User: The target is a bacterial nucleotidyltransferase family protein: MRYCNALVEGFRVENQTVLSKAFIKQTLLDNRQTLRKYGVKRIGLFGSYVRGTATVASDIDFLVELERLTFRDYMGLALFLEDLFQKDVDLVTPTSIKPGFKPYIEKEIEYVTEL
The starting antibody Fv, numbered sequentially along each chain, is: VH: DVQLQESGPSLVKPSQTLSLTCSVTGDDEDDDFWSWIRKFPGNRLEYMGYVYSKGRTKYNPSLKSRISITRDTSKNQYYLDLNSVTTEDTATYYCANDVGEYWGQGTLVTVSA VL: DIVLTQSPATLSVTPGNSVSLSCRASQSVYDILHWYQQKSHESPRLLIKFASQTASGIPSRFSGSGSGTDFTLSINSVETEDFGMYFCQQFLRLPLTFGGGTKLEIK

Folding the sequences together gives this model.
Amino acid sequence: MRYCNALVEGFRVENQTVLSKAFIKQTLLDNRQTLRKYGVKRIGLFGSYVRGTATVASDIDFLVELERLTFRDYMGLALFLEDLFQKDVDLVTPTSIKPGFKPYIEKEIEYVTEL
Amino acid sequence: DVQLQESGPSLVKPSQTLSLTCSVTGDDEDDDFWSWIRKFPGNRLEYMGYVYSKGRTKYNPSLKSRISITRDTSKNQYYLDLNSVTTEDTATYYCANDVGEYWGQGTLVTVSA
Amino acid sequence: DIVLTQSPATLSVTPGNSVSLSCRASQSVYDILHWYQQKSHESPRLLIKFASQTASGIPSRFSGSGSGTDFTLSINSVETEDFGMYFCQQFLRLPLTFGGGTKLEIK
């Protein structure tokens, strides 16, 4: 029984299954050249996909540090990630996080290393 | 600097297709976002959709299959086609770059019998 | 769709006074929100990007604040050239949406 076939092959099966955080992080790493093109200095996964509480309806939460915060790089990256994972993403910047929420995000964030 | 200019008819009959052109000058774009936005009577703005990298598009679901946005990179133009218009499509239509960083002057299109 | 609710719908102000305009989102948009000004017979003009960053060429009397669901555009010492419509716009989630606008009138 090949777990990879069920998750990768079935478009309709993938819509009913939850992506693993390991898969998400590896997929980001595999696309590091494109991430660098958008000016990504650092990207991390947080929220339900890290906590293990994601459902098929859950958006993927990323915290991203960009070299320049421009609409072109931000939206280009967001659209790239949504196309890559076939899910809605919340692409969050460090300055958009209210101070009261920073400790919670910092506790759980899992950065992709070696970008 | 980028300059955008809308062109096309100012009067369209119900059930026809509204077709507009946005001409862009001063931009050396490859992966820019080219949007159409409209402003209804009463000052309500609606984001219609955009075309971006390699001709990919995203549309407002409220417009569904009625809308088409395309581009001709050789002419530095992009286009709006809105099918099956009704009087509720009467609005000022704007083209915009990077979702409103640069706007055209707008063109009023009236849909009337 | 993410709904942006702007208030008040109309705000009358005497030049020289300061005002604040509100935009409330139906769900968090973090700081992925722009503010625009549109004067009569003109195209919209970008004022504030990413909730709080003043766009190029915008007078310093304009400022933006907030994140998440509650956002404010502030105008210190309103000038007669400031009257017109003000819109907020989110671009976190498709479809991209605008607020209903606030009309700033010179009293």
Where do they meet?

Expert: Every structure and binding outcome here is computed, with no experimental data behind it. The site covers the target's helical Phe71, Arg72, Tyr74, Met75 and Leu79, plus Lys37, Asp83 and the strand carrying Asp90 and Val92. Binder residues are labelled heavy-chain or light-chain; all others are the target's.

User: Heavy-chain Ser53 has no steady contact. What would you expect S53E to do to binding?

Expert: Probably strengthen it. The glutamate forms a salt bridge with Lys37 and a hydrogen bond to Tyr38, apparently reaching partners that serine cannot. This becomes the parent sequence.

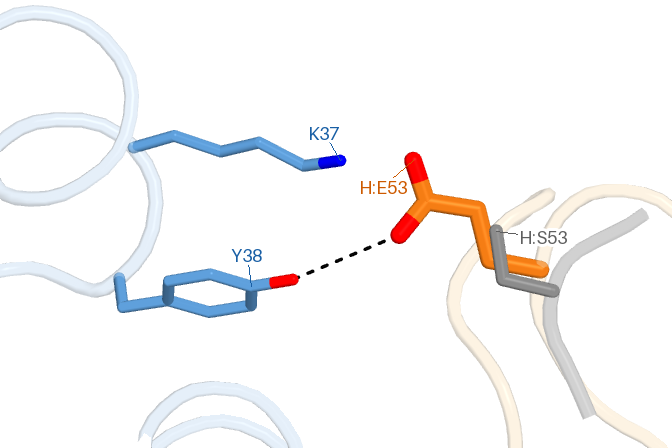
Heavy-chain S53E near Lys37 and Tyr38, with the old side chain gray, the new orange and target residues blue. The close-ups each come from a single predicted structure, whose polar contacts are dashed; the description keeps to bonds found in a majority of the models.

User: Heavy-chain Asp98 pairs with Arg72, and Val99 contacts Phe71; light-chain Tyr30 contacts Asp90 and Val92, and Phe91 contacts Phe71, Tyr74 and Met75. With heavy-chain D98E+V99I and light-chain Y30D+F91P, would this be a poorer binder?

Expert: Yes, a far poorer one, by prediction. No reliable binding arrangement emerges. Losing two aromatic rings and placing an acid near Asp90 could both contribute.

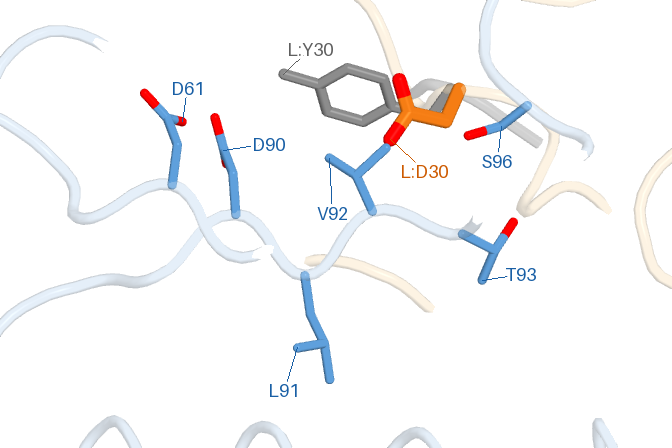
Light-chain Y30D overlaid on the parent's pose, near Asp90 and Val92.

User: Heavy-chain Val99 contacts Phe71; light-chain Asp31 contacts Thr93, Thr95 and Ser96, Leu94 makes no steady contact, and Leu96 grazes Met75. How would heavy-chain V99G and light-chain D31N+L94S+L96H change the interaction?

Expert: They are predicted to strengthen it. Light-chain His96 rests against Met75 and Asn31 keeps Ser96, while heavy-chain Gly99 only brushes Phe71. No single edit can take the credit, and all four carry forward.

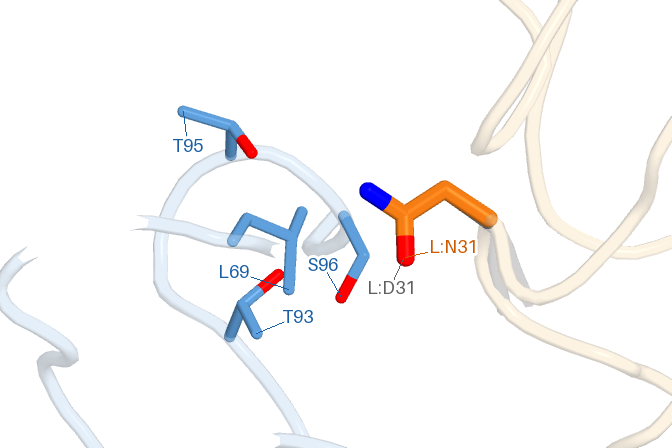
Light-chain D31N beside Thr93, Thr95 and Ser96.

User: Heavy-chain Asp98 contacts Phe71 and pairs with Arg72. Would D98G make the binder better?

Expert: Probably not; it looks unchanged. Salt bridges to Arg72 are lost, but heavy-chain Arg56 gains one with Asp83, perhaps compensating. The parent sequence stays.

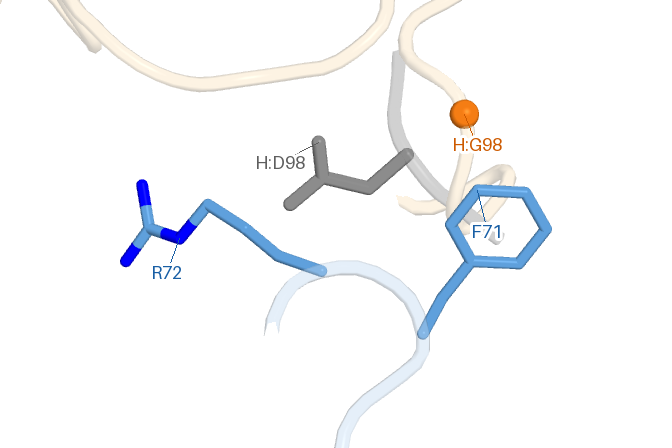
Heavy-chain D98G beside Phe71 and Arg72.

User: Heavy-chain Glu29 and Asp98 pair with Arg72, and Lys58 contacts Leu79; light-chain Leu92 grazes Tyr74 and Asp90. What happens with heavy-chain E29I+K58N+D98G and light-chain L92G?

Expert: Predicted binding improves. The new residues make glancing contacts at most, while heavy-chain Arg56 engages Leu79 and Asp83. D98G alone does that too without a gain, so the contacts leave the improvement unexplained. This is the new parent sequence.

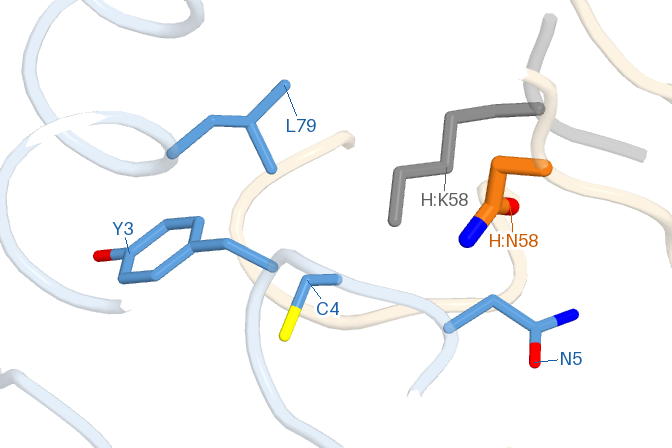
Heavy-chain K58N near Tyr3, Cys4, Asn5 and Leu79.

User: Heavy-chain Asp31 grazes Arg72, and Tyr52 contacts Gly76 and Leu79; light-chain Tyr30 hydrogen-bonds to Asp90, and Phe50 covers Leu69, Thr70, Phe71 and Tyr74. Should I prioritize heavy-chain D31L+Y52T with light-chain Y30E+F50L?

Expert: No; predicted binding falls sharply. Heavy-chain Thr52 hardly reaches Leu79, light-chain Leu50 loses both target rings, and light-chain Glu30 sits near Asp90. Lost packing and charge repulsion probably add up.

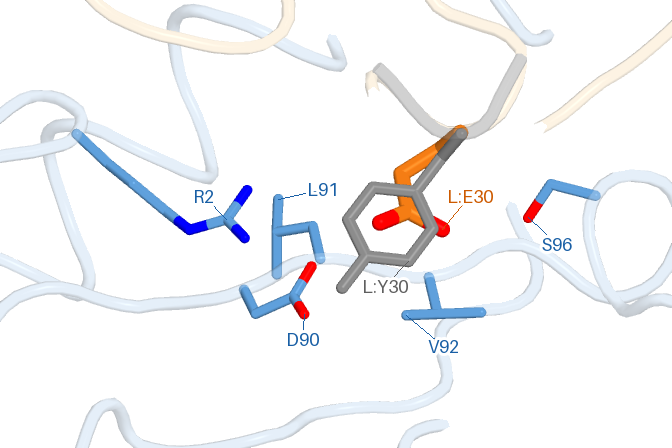
Light-chain Y30E near Asp90 and Val92.

User: Heavy-chain Asp32 contacts Arg72, Tyr59 grazes Asn5, and Gly99 grazes Phe71; light-chain Gln53 brushes Leu69. What would you expect from heavy-chain D32Y+Y59K+G99A and light-chain Q53S?

Expert: Probably weaker binding. Heavy-chain Tyr32 keeps Arg72 and Ala99 meets Phe71, but heavy-chain Arg56 loses Leu79 and Asp83, which may outweigh the added packing.

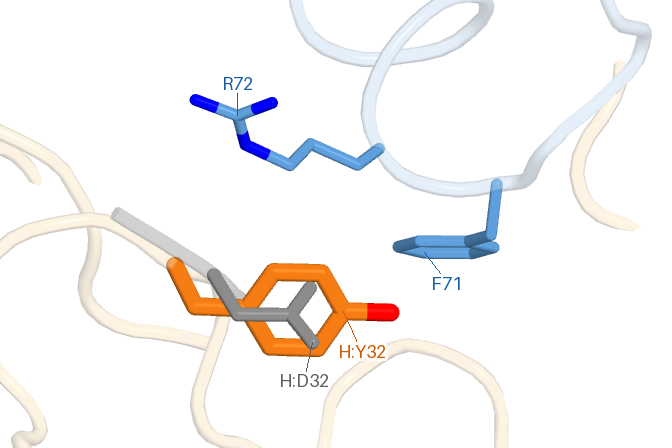
Heavy-chain D32Y beside Phe71 and Arg72.

User: Heavy-chain Phe33 contacts Phe71, Arg72, Met75, Gly76 and Leu79. Suppose F33G were present. Would this be a poorer binder?

Expert: Yes, much poorer in the prediction. Glycine keeps none of those contacts. This lone edit suggests that the ring is a central anchor on the target helix.

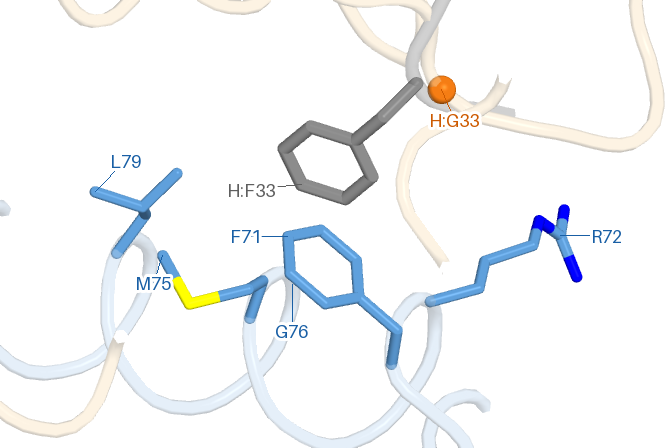
Heavy-chain F33G facing Phe71, Arg72, Met75, Gly76 and Leu79.

User: Heavy-chain Tyr52 contacts Gly76 and Leu79, and Gly98 grazes Phe71; light-chain Phe91 contacts Phe71 and Met75, and Ser94 makes a backbone hydrogen bond with Arg2. How would heavy-chain Y52V+G98S and light-chain F91V+S94A change the interaction?

Expert: They are expected to weaken it greatly. Heavy-chain Ser98 meets Phe71, but Val52 loses contact; light-chain Val91 loses Met75, and Ala94 loses Arg2. The valines seem too short to replace the rings.

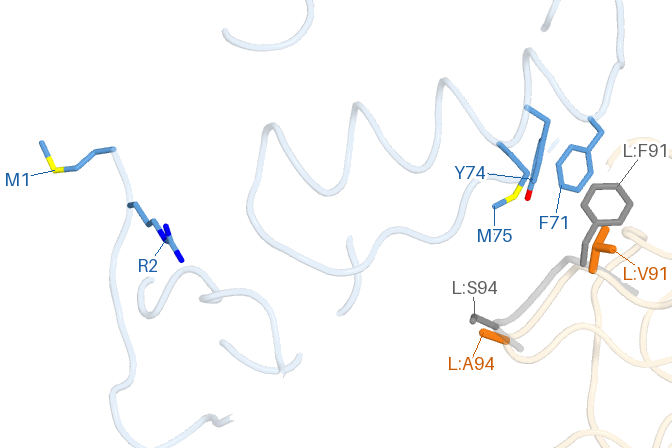
Light-chain F91V+S94A near Arg2, Phe71 and Met75.

User: Heavy-chain Asp32 contacts Arg72, and Tyr59 grazes Asn5; light-chain Tyr30 contacts Asp90 and Val92, and His96 contacts Phe71. Would heavy-chain D32N+Y59F and light-chain Y30M+H96I make the binder better?

Expert: Probably not; it looks unchanged. Heavy-chain Asn32 and light-chain Ile96 keep their partners, and light-chain Met30 lies against Leu91 and Val92, plausibly standing in for tyrosine. The parent sequence stays.

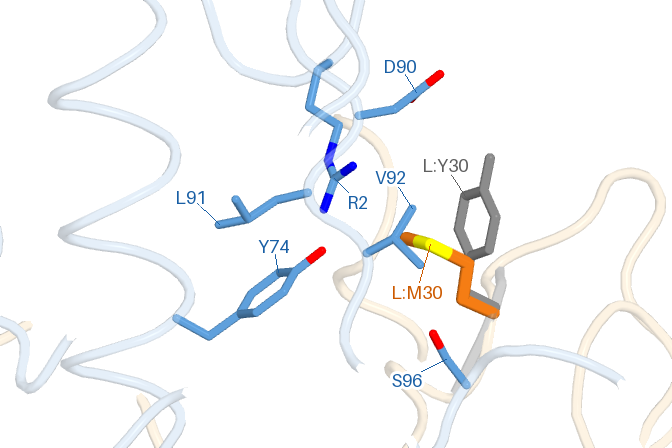
Light-chain Y30M near Asp90, Leu91 and Val92.

User: Heavy-chain Gly98 only brushes Phe71. What happens if we go with G98F?

Expert: Predicted binding gets much weaker. The ring meets Phe71, but light-chain Tyr30 loses packing against Asp90 and Val92, and light-chain Phe91 loses Met75. The bulk probably disturbs the wider fit.

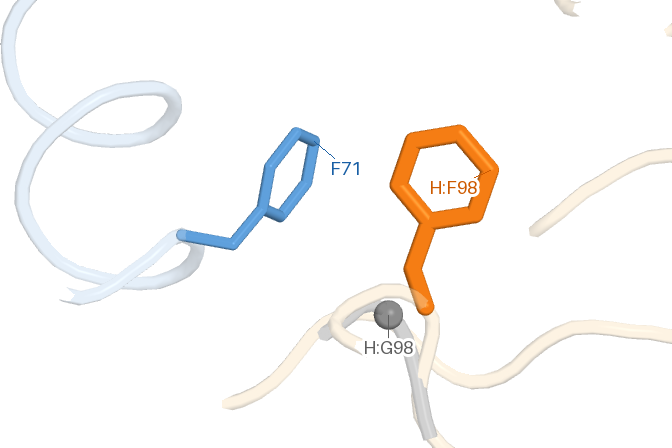
Heavy-chain G98F beside Phe71.

User: Heavy-chain Asp32 contacts Arg72, Arg56 engages Leu79 and Asp83, and Gly98 grazes Phe71; light-chain Phe50 spans Leu69, Thr70, Phe71 and Tyr74. Should I prioritize heavy-chain D32I+R56E+G98A with light-chain F50V?

Expert: No; computed binding drops steeply. Heavy-chain Ile32 and Glu56 lose contact, and light-chain Val50 keeps only Leu69. Losing a salt bridge and a ring probably outweighs heavy-chain Ala98 reaching Phe71.

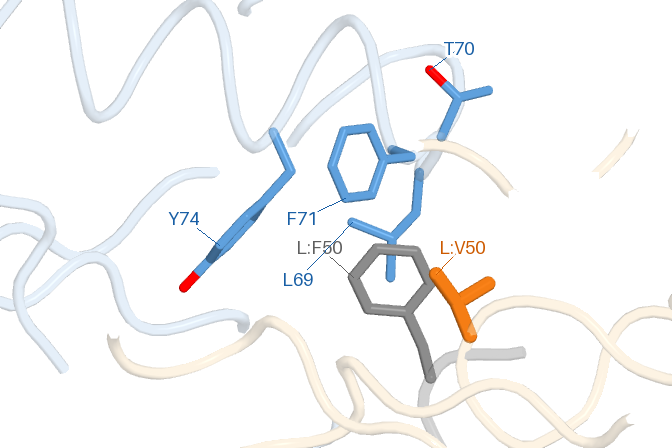
Light-chain F50V facing Leu69, Thr70, Phe71 and Tyr74.

User: Light-chain Tyr30 hydrogen-bonds to Asp90 and rests against Val92. What would you expect Y30R to do to binding?

Expert: Probably nothing. Arginine forms a salt bridge with Asp90 and a hydrogen bond to Tyr3, apparently an even trade for tyrosine's contacts. The parent sequence stays.

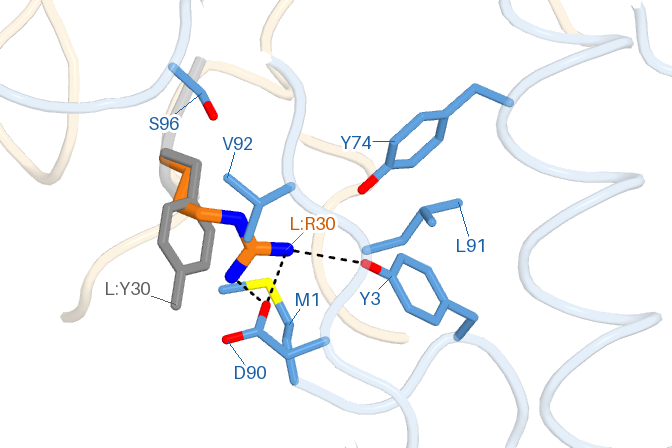
Light-chain Y30R near Tyr3, Asp90 and Val92.

User: Heavy-chain Asp31 and Asp32 touch Arg72, and Gly98 grazes Phe71; light-chain Arg93 lies near the like-charged Arg2. With heavy-chain D31I+D32E+G98A and light-chain R93Y, would this be a poorer binder?

Expert: Yes, it is predicted to be poorer. Light-chain Tyr93 removes that charge pairing, heavy-chain Glu32 keeps Arg72, and heavy-chain Ala98 meets Phe71. These contacts offer no clear explanation.

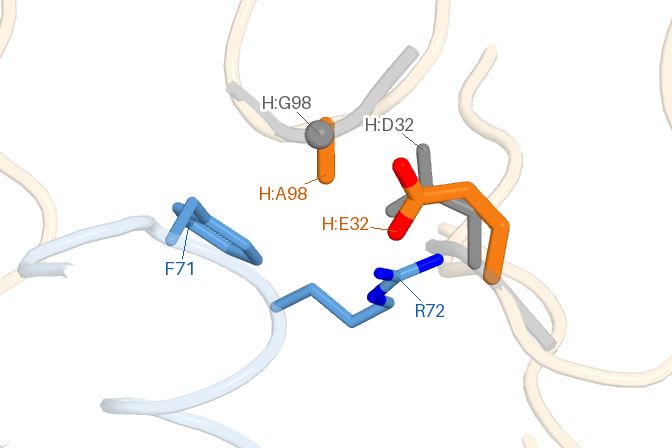
Heavy-chain D32E+G98A beside Phe71 and Arg72.

User: Heavy-chain Asp31 grazes Arg72, Tyr52 contacts Gly76 and Leu79, and Gly99 brushes Phe71; light-chain Arg93 is near Arg2. How would heavy-chain D31G+Y52H+G99V and light-chain R93S change the interaction?

Expert: They are predicted to weaken it greatly. Heavy-chain Val99 meets Phe71, but His52 scarcely reaches Leu79, and heavy-chain Arg56 loses Leu79 and Asp83. A looser hold on that end of the helix may be responsible.

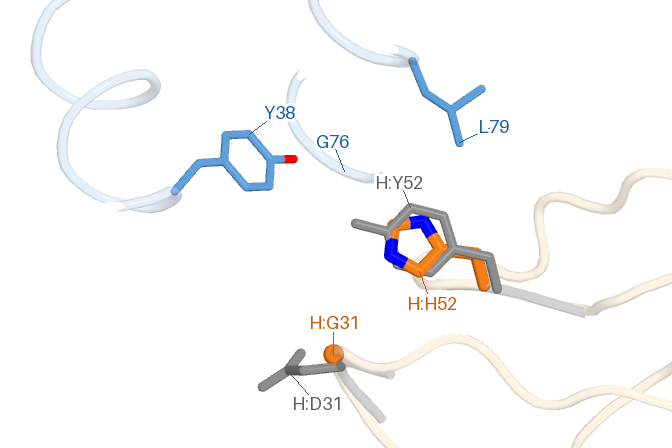
Heavy-chain Y52H+D31G near Tyr38, Gly76 and Leu79.

User: Heavy-chain Gly99 just brushes Phe71. Would G99R make the binder better?

Expert: Probably not; it looks far worse. The arginine meets Phe71 but brings positive charge close to Arg72, so repulsion is a likely cause, perhaps with crowding.

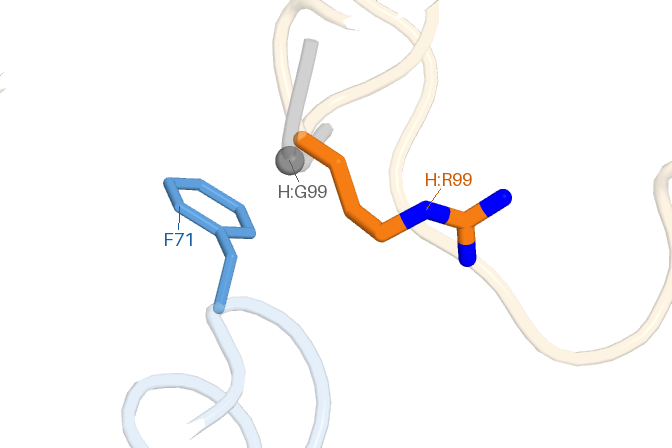
Heavy-chain G99R beside Phe71.

User: Heavy-chain Phe33 spans the helix from Phe71 to Leu79; light-chain Tyr30 contacts Asp90 and Val92, Lys49 grazes Leu69, and Phe50 covers Leu69, Thr70, Phe71 and Tyr74. What happens with heavy-chain F33V and light-chain Y30H+K49F+F50V?

Expert: Predicted binding gets far weaker, and the antibody sits differently. Heavy-chain Val33 keeps only Leu79 and light-chain Val50 only Tyr74. Light-chain Phe49 reaches Leu69, Thr70 and Phe71, and His30 hydrogen-bonds to Asp59 and Asp90, but these apparently cannot replace the lost rings.

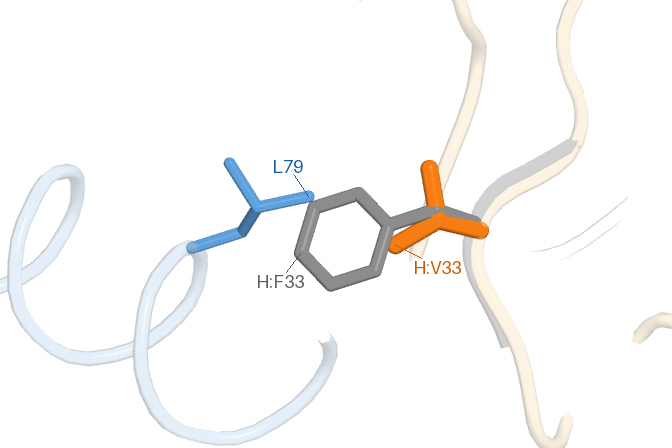
Heavy-chain F33V near Leu79, with the parent overlaid on the new pose.

User: Which design is best overall?

Expert: The parent sequence, carrying heavy-chain E29I+S53E+K58N+D98G+V99G and light-chain D31N+L92G+L94S+L96H. It is predicted to bind far better than the start, with a confidently modelled interface: VH: DVQLQESGPSLVKPSQTLSLTCSVTGDDIDDDFWSWIRKFPGNRLEYMGYVYEKGRTNYNPSLKSRISITRDTSKNQYYLDLNSVTTEDTATYYCANGGGEYWGQGTLVTVSA VL: DIVLTQSPATLSVTPGNSVSLSCRASQSVYNILHWYQQKSHESPRLLIKFASQTASGIPSRFSGSGSGTDFTLSINSVETEDFGMYFCQQFGRSPHTFGGGTKLEIK

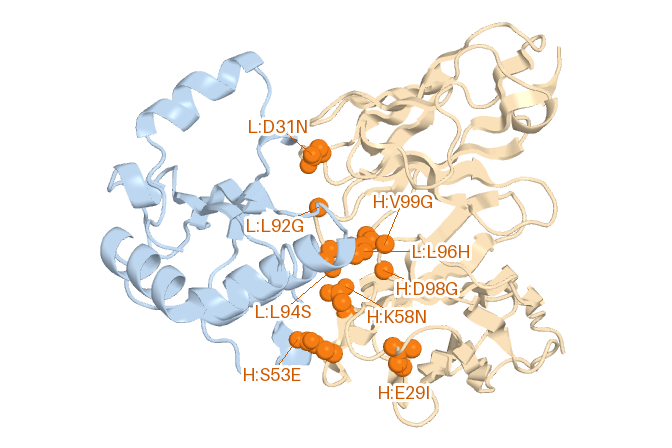
The final complex, with the target pale blue, the binder pale orange and side chains that differ from the start as orange spheres.

User: What does this target want from a binder?

Expert: The predictions favor aromatic rings against the helix from Phe71 to Leu79: heavy-chain Phe33 and Tyr52, and light-chain Phe50 and Phe91. Only heavy-chain Phe33 is tested alone; the evidence for the others comes from combined edits.

Around that core, they favor heavy-chain Glu53 opposite Lys37 and heavy-chain Arg56 opposite Asp83. Light-chain position 30 accepts tyrosine, arginine or, in one combination, methionine, while both designs placing an acid there, near Asp90, fare poorly.

At heavy-chain positions 98 and 99, glycine is the safest predicted choice. Avoid a bulky ring at 98, positive charge at 99 near Arg72, and smaller replacements for the core rings.